Interviewer: The target is dehydrogenase/reductase 4, from Bilateria.

Target sequence: MWGKLRKLHGGIDILVSNAAVNPFFGNLMDVTEEVWDKILDINVKATALMTKAVVPEMEKRGGGSVVIVASIAAYTPFPGLGPYNVSKTALLGLGKNLAIELAHSNIRVNCLAPGIIKTNFSQVLWMDKAREETLKEAMRIRRLGTPEDCAGIVSFLCSEDASYITGETVTVAGGAPSRL

Starting nanobody, numbered sequentially along the chain: EVQLVESGGGLVEAGGSLRLSCVASGLTAGILGMAWFRQVPGQEREFVSHILWRSGKTYYADSVKGRFTISRDNAKNAMYLQMNELKPDDTAVYYCAAFALTVDSDGHLVLSDFWGQGTQVTVSS

Every structure and binding effect discussed here is inferred by computation, not measured.

Trial 1 is Y59P+L101Y+V103L. What do those binder residues touch?

Designer: Y59 in CDR2 grazes target E133. In CDR3, L101 rests on target F78 and I116, and V103 on L81 and Y84. The variant scores below the starting design and has no reliable pose. Larger side chains may crowd this hydrophobic patch, or proline may distort CDR2.

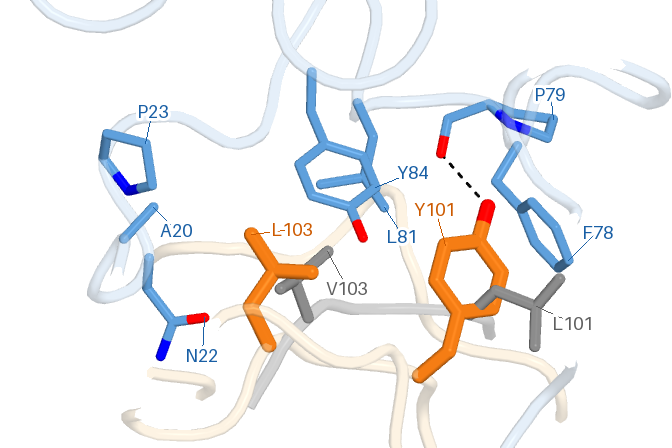
L101Y+V103L near target F78, L81 and Y84, with old side chains gray, new ones orange and target residues blue. The close-ups each come from a single predicted structure, whose polar contacts are dashed; only those that persist from model to model count as bonds in the text.

Interviewer: Trial 2 is L101I alone, at that same contact with target F78 and I116.

Designer: The calculation favors it, so it becomes the working design. Isoleucine keeps both partners, and binder L109 gains target I72. Branching nearer the backbone probably improves the fit without adding bulk.

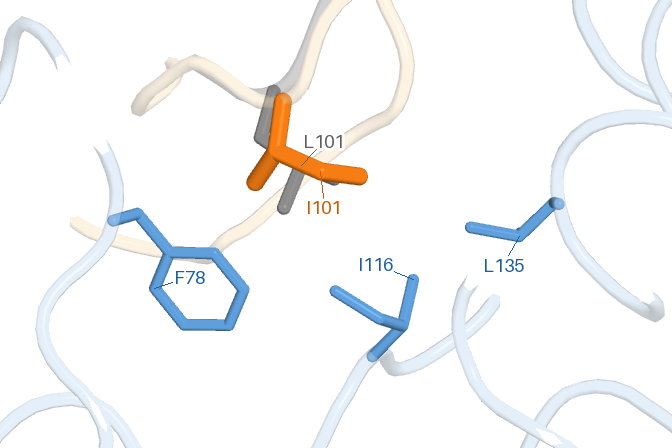
L101I with target F78, I116 and L135.

Interviewer: What about L52R+T102I+D113E in trial 3?

Designer: L52 lies against target T134 and E137, T102 meets F25, and D113 forms a salt bridge with R131. This set scores far below the working design. No dependable pose emerges, leaving the cause unclear, even though arginine might seem a natural partner for E137.

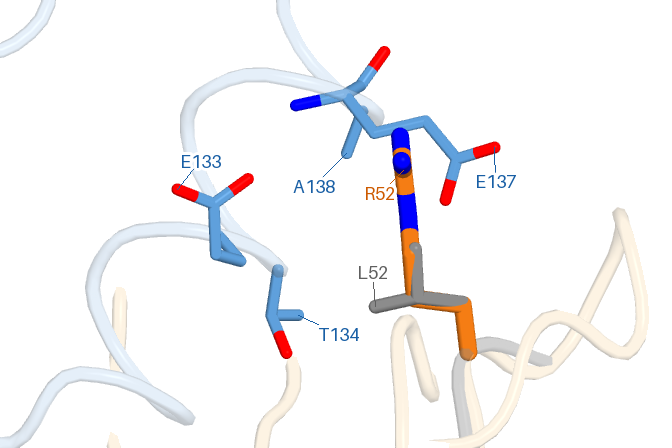
L52R, laid onto the earlier design's pose, near target T134 and E137.

Interviewer: Trial 4 is G33L+S55K+L111Y+D113Y.

Designer: G33 skims target T134, S55 hydrogen-bonds to E137, L111 leans on R131 and L135, and D113 pairs with R131. The edits are expected to reduce affinity sharply. The binder's placement becomes uncertain, perhaps because so much added bulk is hard to accommodate along this helix.

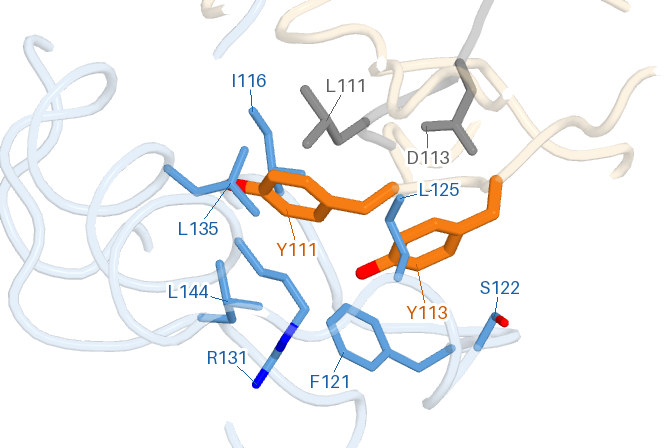
L111Y+D113Y near target I116, R131 and L135.

Interviewer: How does trial 5, L109I+D113E+F114W, fare?

Designer: L109 nestles among target I72, F78, Y84 and I116, D113 pairs with R131, and F114 touches F25. The calculation strongly disfavors the combination. I109 loses I72 but has a backbone hydrogen bond to I117, and E113 keeps the salt bridge while touching M127. W114 finds no lasting partner, so losing its aromatic contact may contribute.

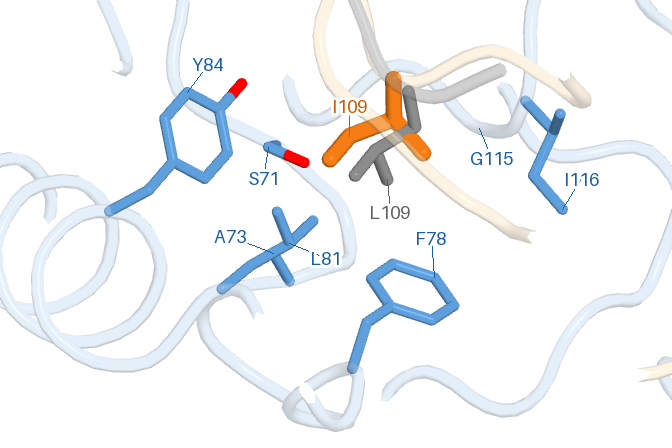
L109I with target F78, Y84 and I116.

Interviewer: Trial 6 brings F99D+V103I+D106N.

Designer: F99 covers target R131 and T134, V103 contacts N22, L81 and Y84, and D106 brushes A20. The result scores below the working design. D99 forms a salt bridge with R131, I103 trades N22 for P23, and N106 only grazes the target. The pose shifts, and binder L27 loses target G26 and G80. The new charge pair may not repay the lost packing.

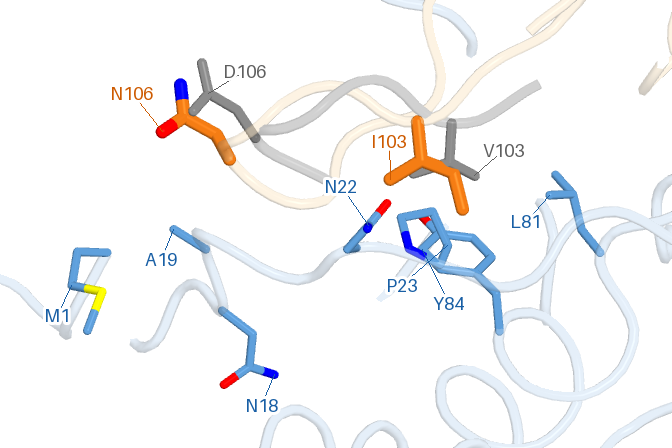
V103I+D106N near target N18, P23, L81 and Y84.

Interviewer: And G30L+S55D+G107D in trial 7?

Designer: G30 just reaches target P79, S55 bonds to E137, and the backbone of G107 hydrogen-bonds to Y84. A large drop in affinity is predicted. L30 gains hydrophobic contacts and D107 pairs with target K88, but D55 puts negative charge beside E137. Binder L27 and F114 also lose contacts. Repulsion and disturbed packing plausibly outweigh the gains.

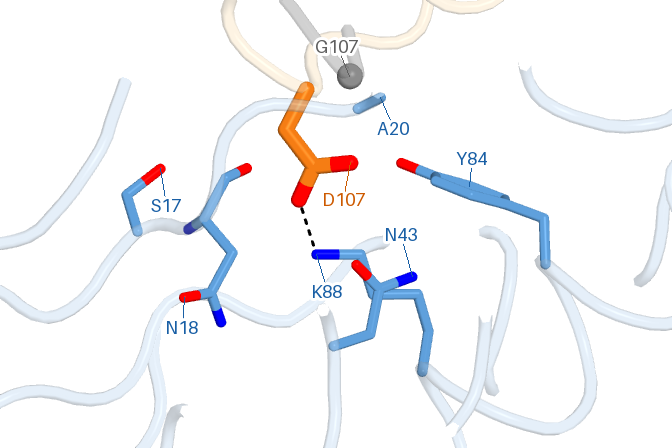
G107D with target A20, Y84 and K88.

Interviewer: Trial 8 is G107K+L109D+D113F, all in CDR3.

Designer: G107 bonds to target Y84, L109 fills the patch around F78, and D113 pairs with R131. The variant scores far below the working design, with no trustworthy pose. Burying aspartate among hydrophobic residues is a likely penalty, and phenylalanine cannot replace a polar link to arginine.

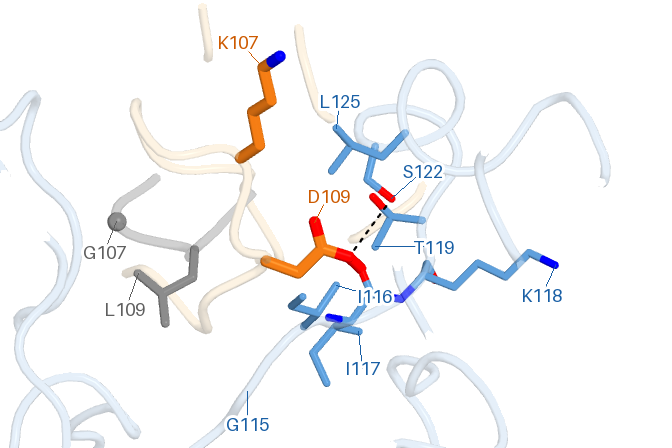
L109D+G107K near target I116, I117 and T119.

Interviewer: Trial 9 puts in V103H+G107W+L109Y, where all the old residues touch target Y84.

Designer: It is heavily disfavored by the calculation. No convincing complex is predicted. I suspect these rings are too large to share the space around Y84.

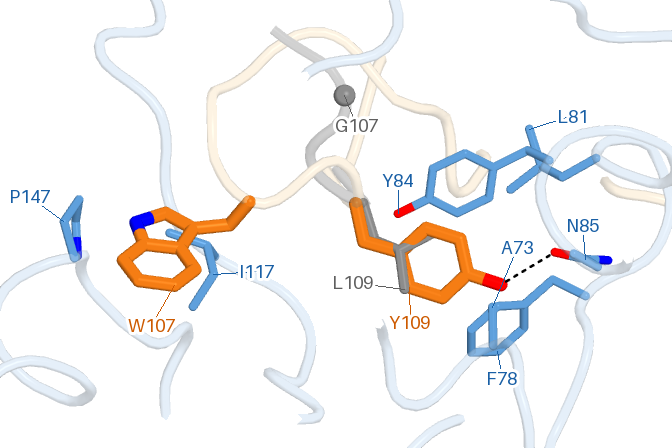
L109Y+G107W near target F78, L81 and Y84.

Interviewer: What happens with L27D+D106M+G107P+D113Q in trial 10?

Designer: L27 in CDR1 lies on target F25, G26 and G80. D106 grazes A20, G107 bonds to Y84, and D113 pairs with R131. Affinity is expected to fall steeply, and the pose is unresolved. Aspartate removes a hydrophobic contact and proline restricts the CDR3 backbone, either of which could matter.

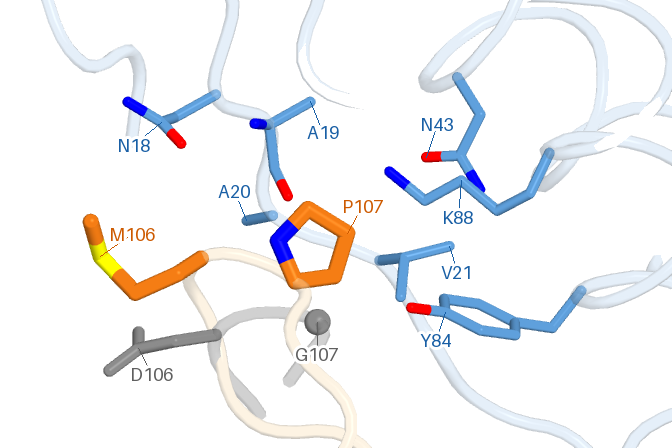
G107P+D106M near target A20, Y84 and K88.

Interviewer: Trial 11 is S55E+Y59D+G107I.

Designer: S55 bonds to target E137, Y59 rests on E133, and G107 bonds to Y84. The calculation disfavors this set. I107 keeps that bond and adds packing, D59 pairs with target K129, and binder K57 pairs with E137. However, E55 brings like charge near E137, and binder H50 loses target A130. Those may be the costs.

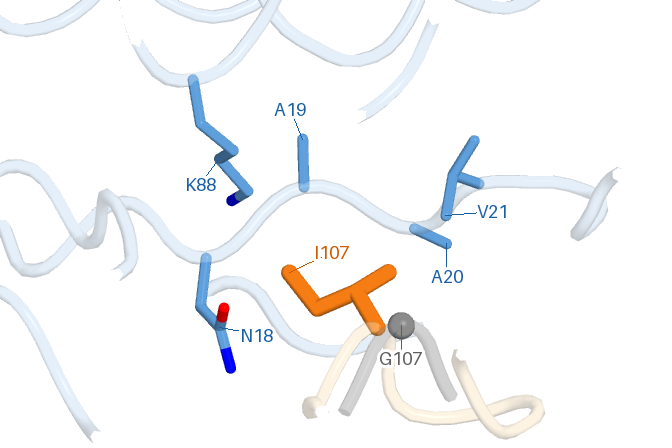
G107I with target N18, A20 and V21.

Interviewer: How about trial 12, S55R+I101V+V103F+L111V?

Designer: S55 bonds to target E137, I101 touches F78 and I116, V103 sits by L81 and Y84, and L111 meets R131 and L135. This scores far below the working design and cannot be placed reliably. Shrinking positions 101 and 111 while enlarging 103 may spoil the loop's fit.

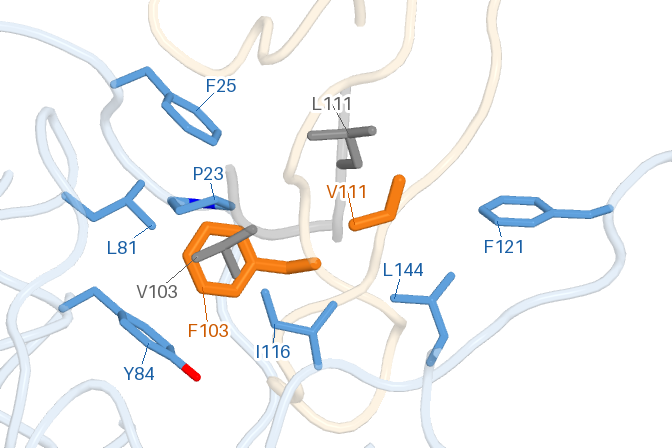
L111V+V103F near target L81, Y84, I116 and L144.

Interviewer: Trial 13 is L111P alone, replacing the leucine against target R131 and L135.

Designer: It scores about level with the working design and is not kept. Proline retains both contacts and adds target L144. The loop apparently tolerates a rigid ring here.

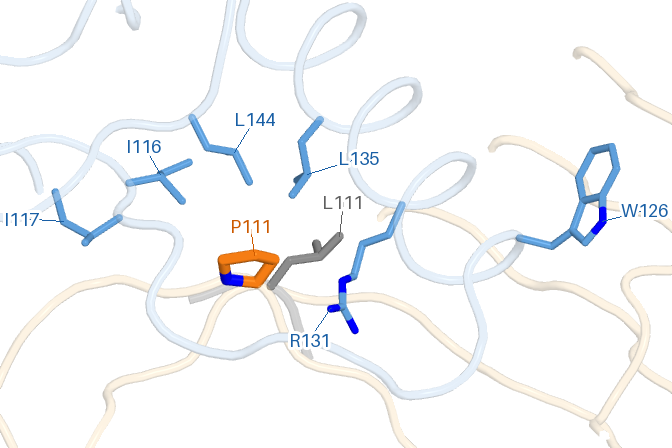
L111P with target R131, L135 and L144.

Interviewer: Trial 14 combines A29E+G30E+F99Y+L111F.

Designer: A29 and G30 lightly touch target P79, while F99 and L111 both lie on R131. The edits are expected to reduce affinity greatly. E29 has no stable contact, E30 bonds to the backbone of target G80, Y99 moves to M127 and A130, and F111 adds T134 and L144. Binder L27 and F114 lose contacts, as in trial 7, so a side chain at position 30 may displace them.

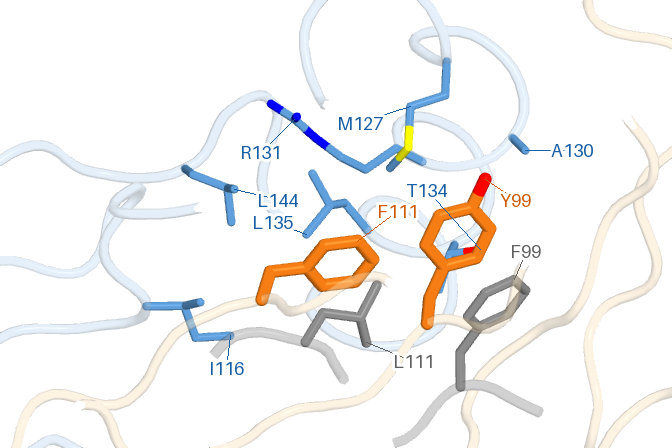
L111F+F99Y with target M127, R131, T134 and L135.

Interviewer: What does F99D+A100G+D113E do in trial 15?

Designer: F99 covers target R131 and T134, A100 grazes F25, and D113 pairs with R131. The variant is disfavored. Both new acids form salt bridges with R131, but position 99 loses T134, G100 has no lasting contact, and binder L111 loses L135. Again, charge seems a poor substitute for packing on this helix.

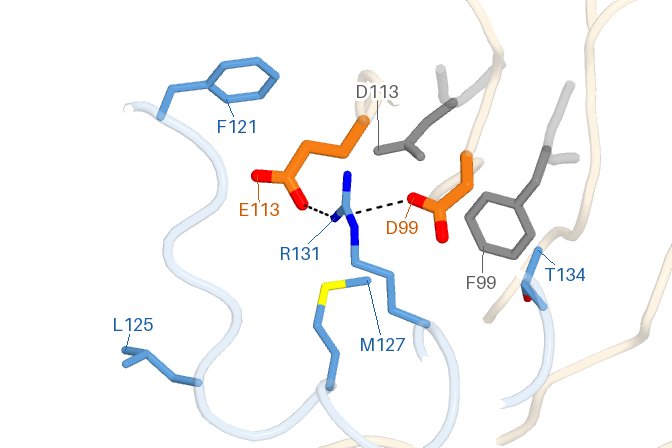
F99D+D113E with target M127, R131 and T134.

Interviewer: Trial 16 is L32Y+F99I+V110T+L111P.

Designer: L32 in CDR1 touches target A138, F99 covers R131 and T134, V110 has no steady partner, and L111 meets R131 and L135. The combination scores far above the working design and replaces it.

Y32 spreads across target L135, A138 and M139, I99 adds A130 and L135, and P111 adds I116. T110 hydrogen-bonds to T119 and to the backbone of I117 and T119. These gains appear to outweigh binder T102 losing F25 and binder R54 nearing the like-charged R140. Fuller helix coverage and the new hydrogen bonds are plausible reasons, but no edit can take sole credit, and L111P alone is neutral.

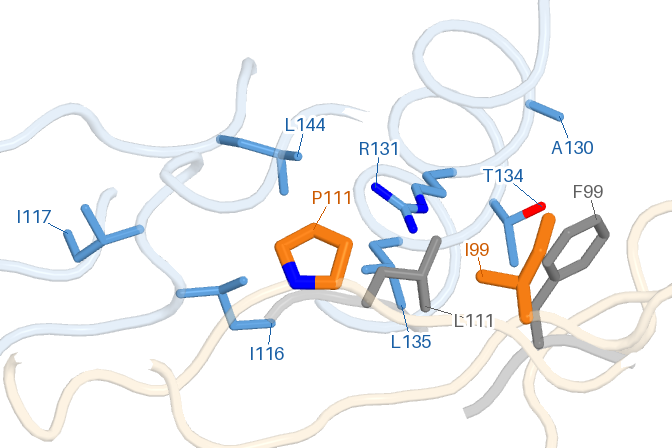
L111P+F99I with target I116, A130, R131 and L135.

Interviewer: Trial 17 is A29G+L109I+D113N.

Designer: A29 rests on target P79. L109 touches I72, F78, Y84 and I116 and shares a backbone hydrogen bond with I117. D113 meets M127 and pairs with R131. The set is expected to enhance affinity and becomes the working design.

G29 only skims P79, I109 gives up I72 and I116 but keeps its backbone bond, and N113 hydrogen-bonds to R131. Binder I101 trades target I116 for L81, and P111 gains L144. These mixed changes do not readily explain the gain. L109I also appears in the disfavored trial 5, so its own effect remains unknown.

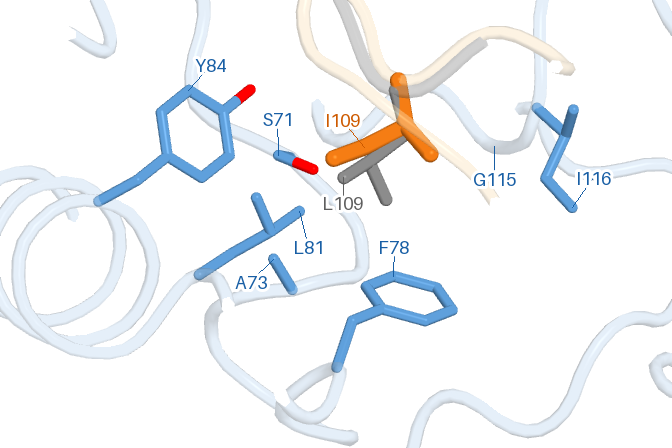
L109I with target F78, L81, Y84 and I116.

Interviewer: Which design is best overall?

Designer: This one, carrying A29G+L32Y+F99I+L101I+L109I+V110T+L111P+D113N. It scores far above the start and has a confidently predicted interface.

Its sequence: EVQLVESGGGLVEAGGSLRLSCVASGLTGGIYGMAWFRQVPGQEREFVSHILWRSGKTYYADSVKGRFTISRDNAKNAMYLQMNELKPDDTAVYYCAAIAITVDSDGHITPSNFWGQGTQVTVSS

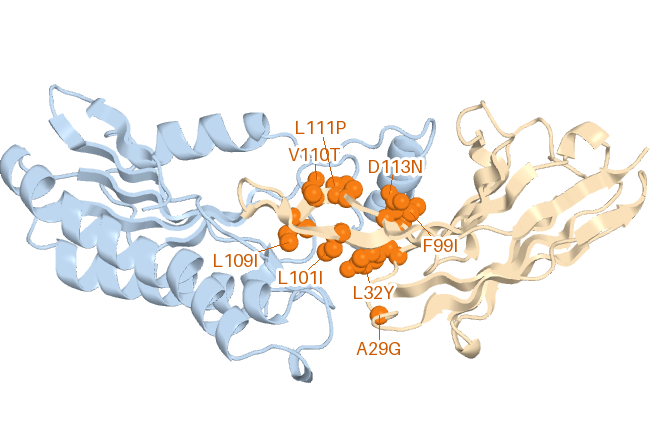
The whole final complex, with the target pale blue, the binder pale orange and side chains that differ from the start as orange spheres.

Interviewer: What does this target want from a binder?

Designer: The predictions favor a CDR3 of modest hydrophobic side chains, with binder I101, V103 and I109 on the patch formed by target F78, L81 and Y84. They also favor hydrogen bonds along the target loop from I117 to N120, made by the backbones of binder I109 and P111 and by a small polar residue, T110.

On the target helix from A130 to M139, the preferred design uses aliphatic I99, compact P111 and aromatic Y32. Position 113 offers a polar partner to target R131, and it need not be charged. Binder L27 and F114 cover target F25, while framework F37, F47 and W115 cover the stretch from V124 to M127.

The calculations argue against large rings in the patch around target Y84, acids at binder positions 55, 99 or 109, and replacing the glycines at 30 and 107. Those warnings come from combined edits, so each is tentative. Overall, the predictions favor close packing and well-placed hydrogen bonds over added bulk or extra salt bridges.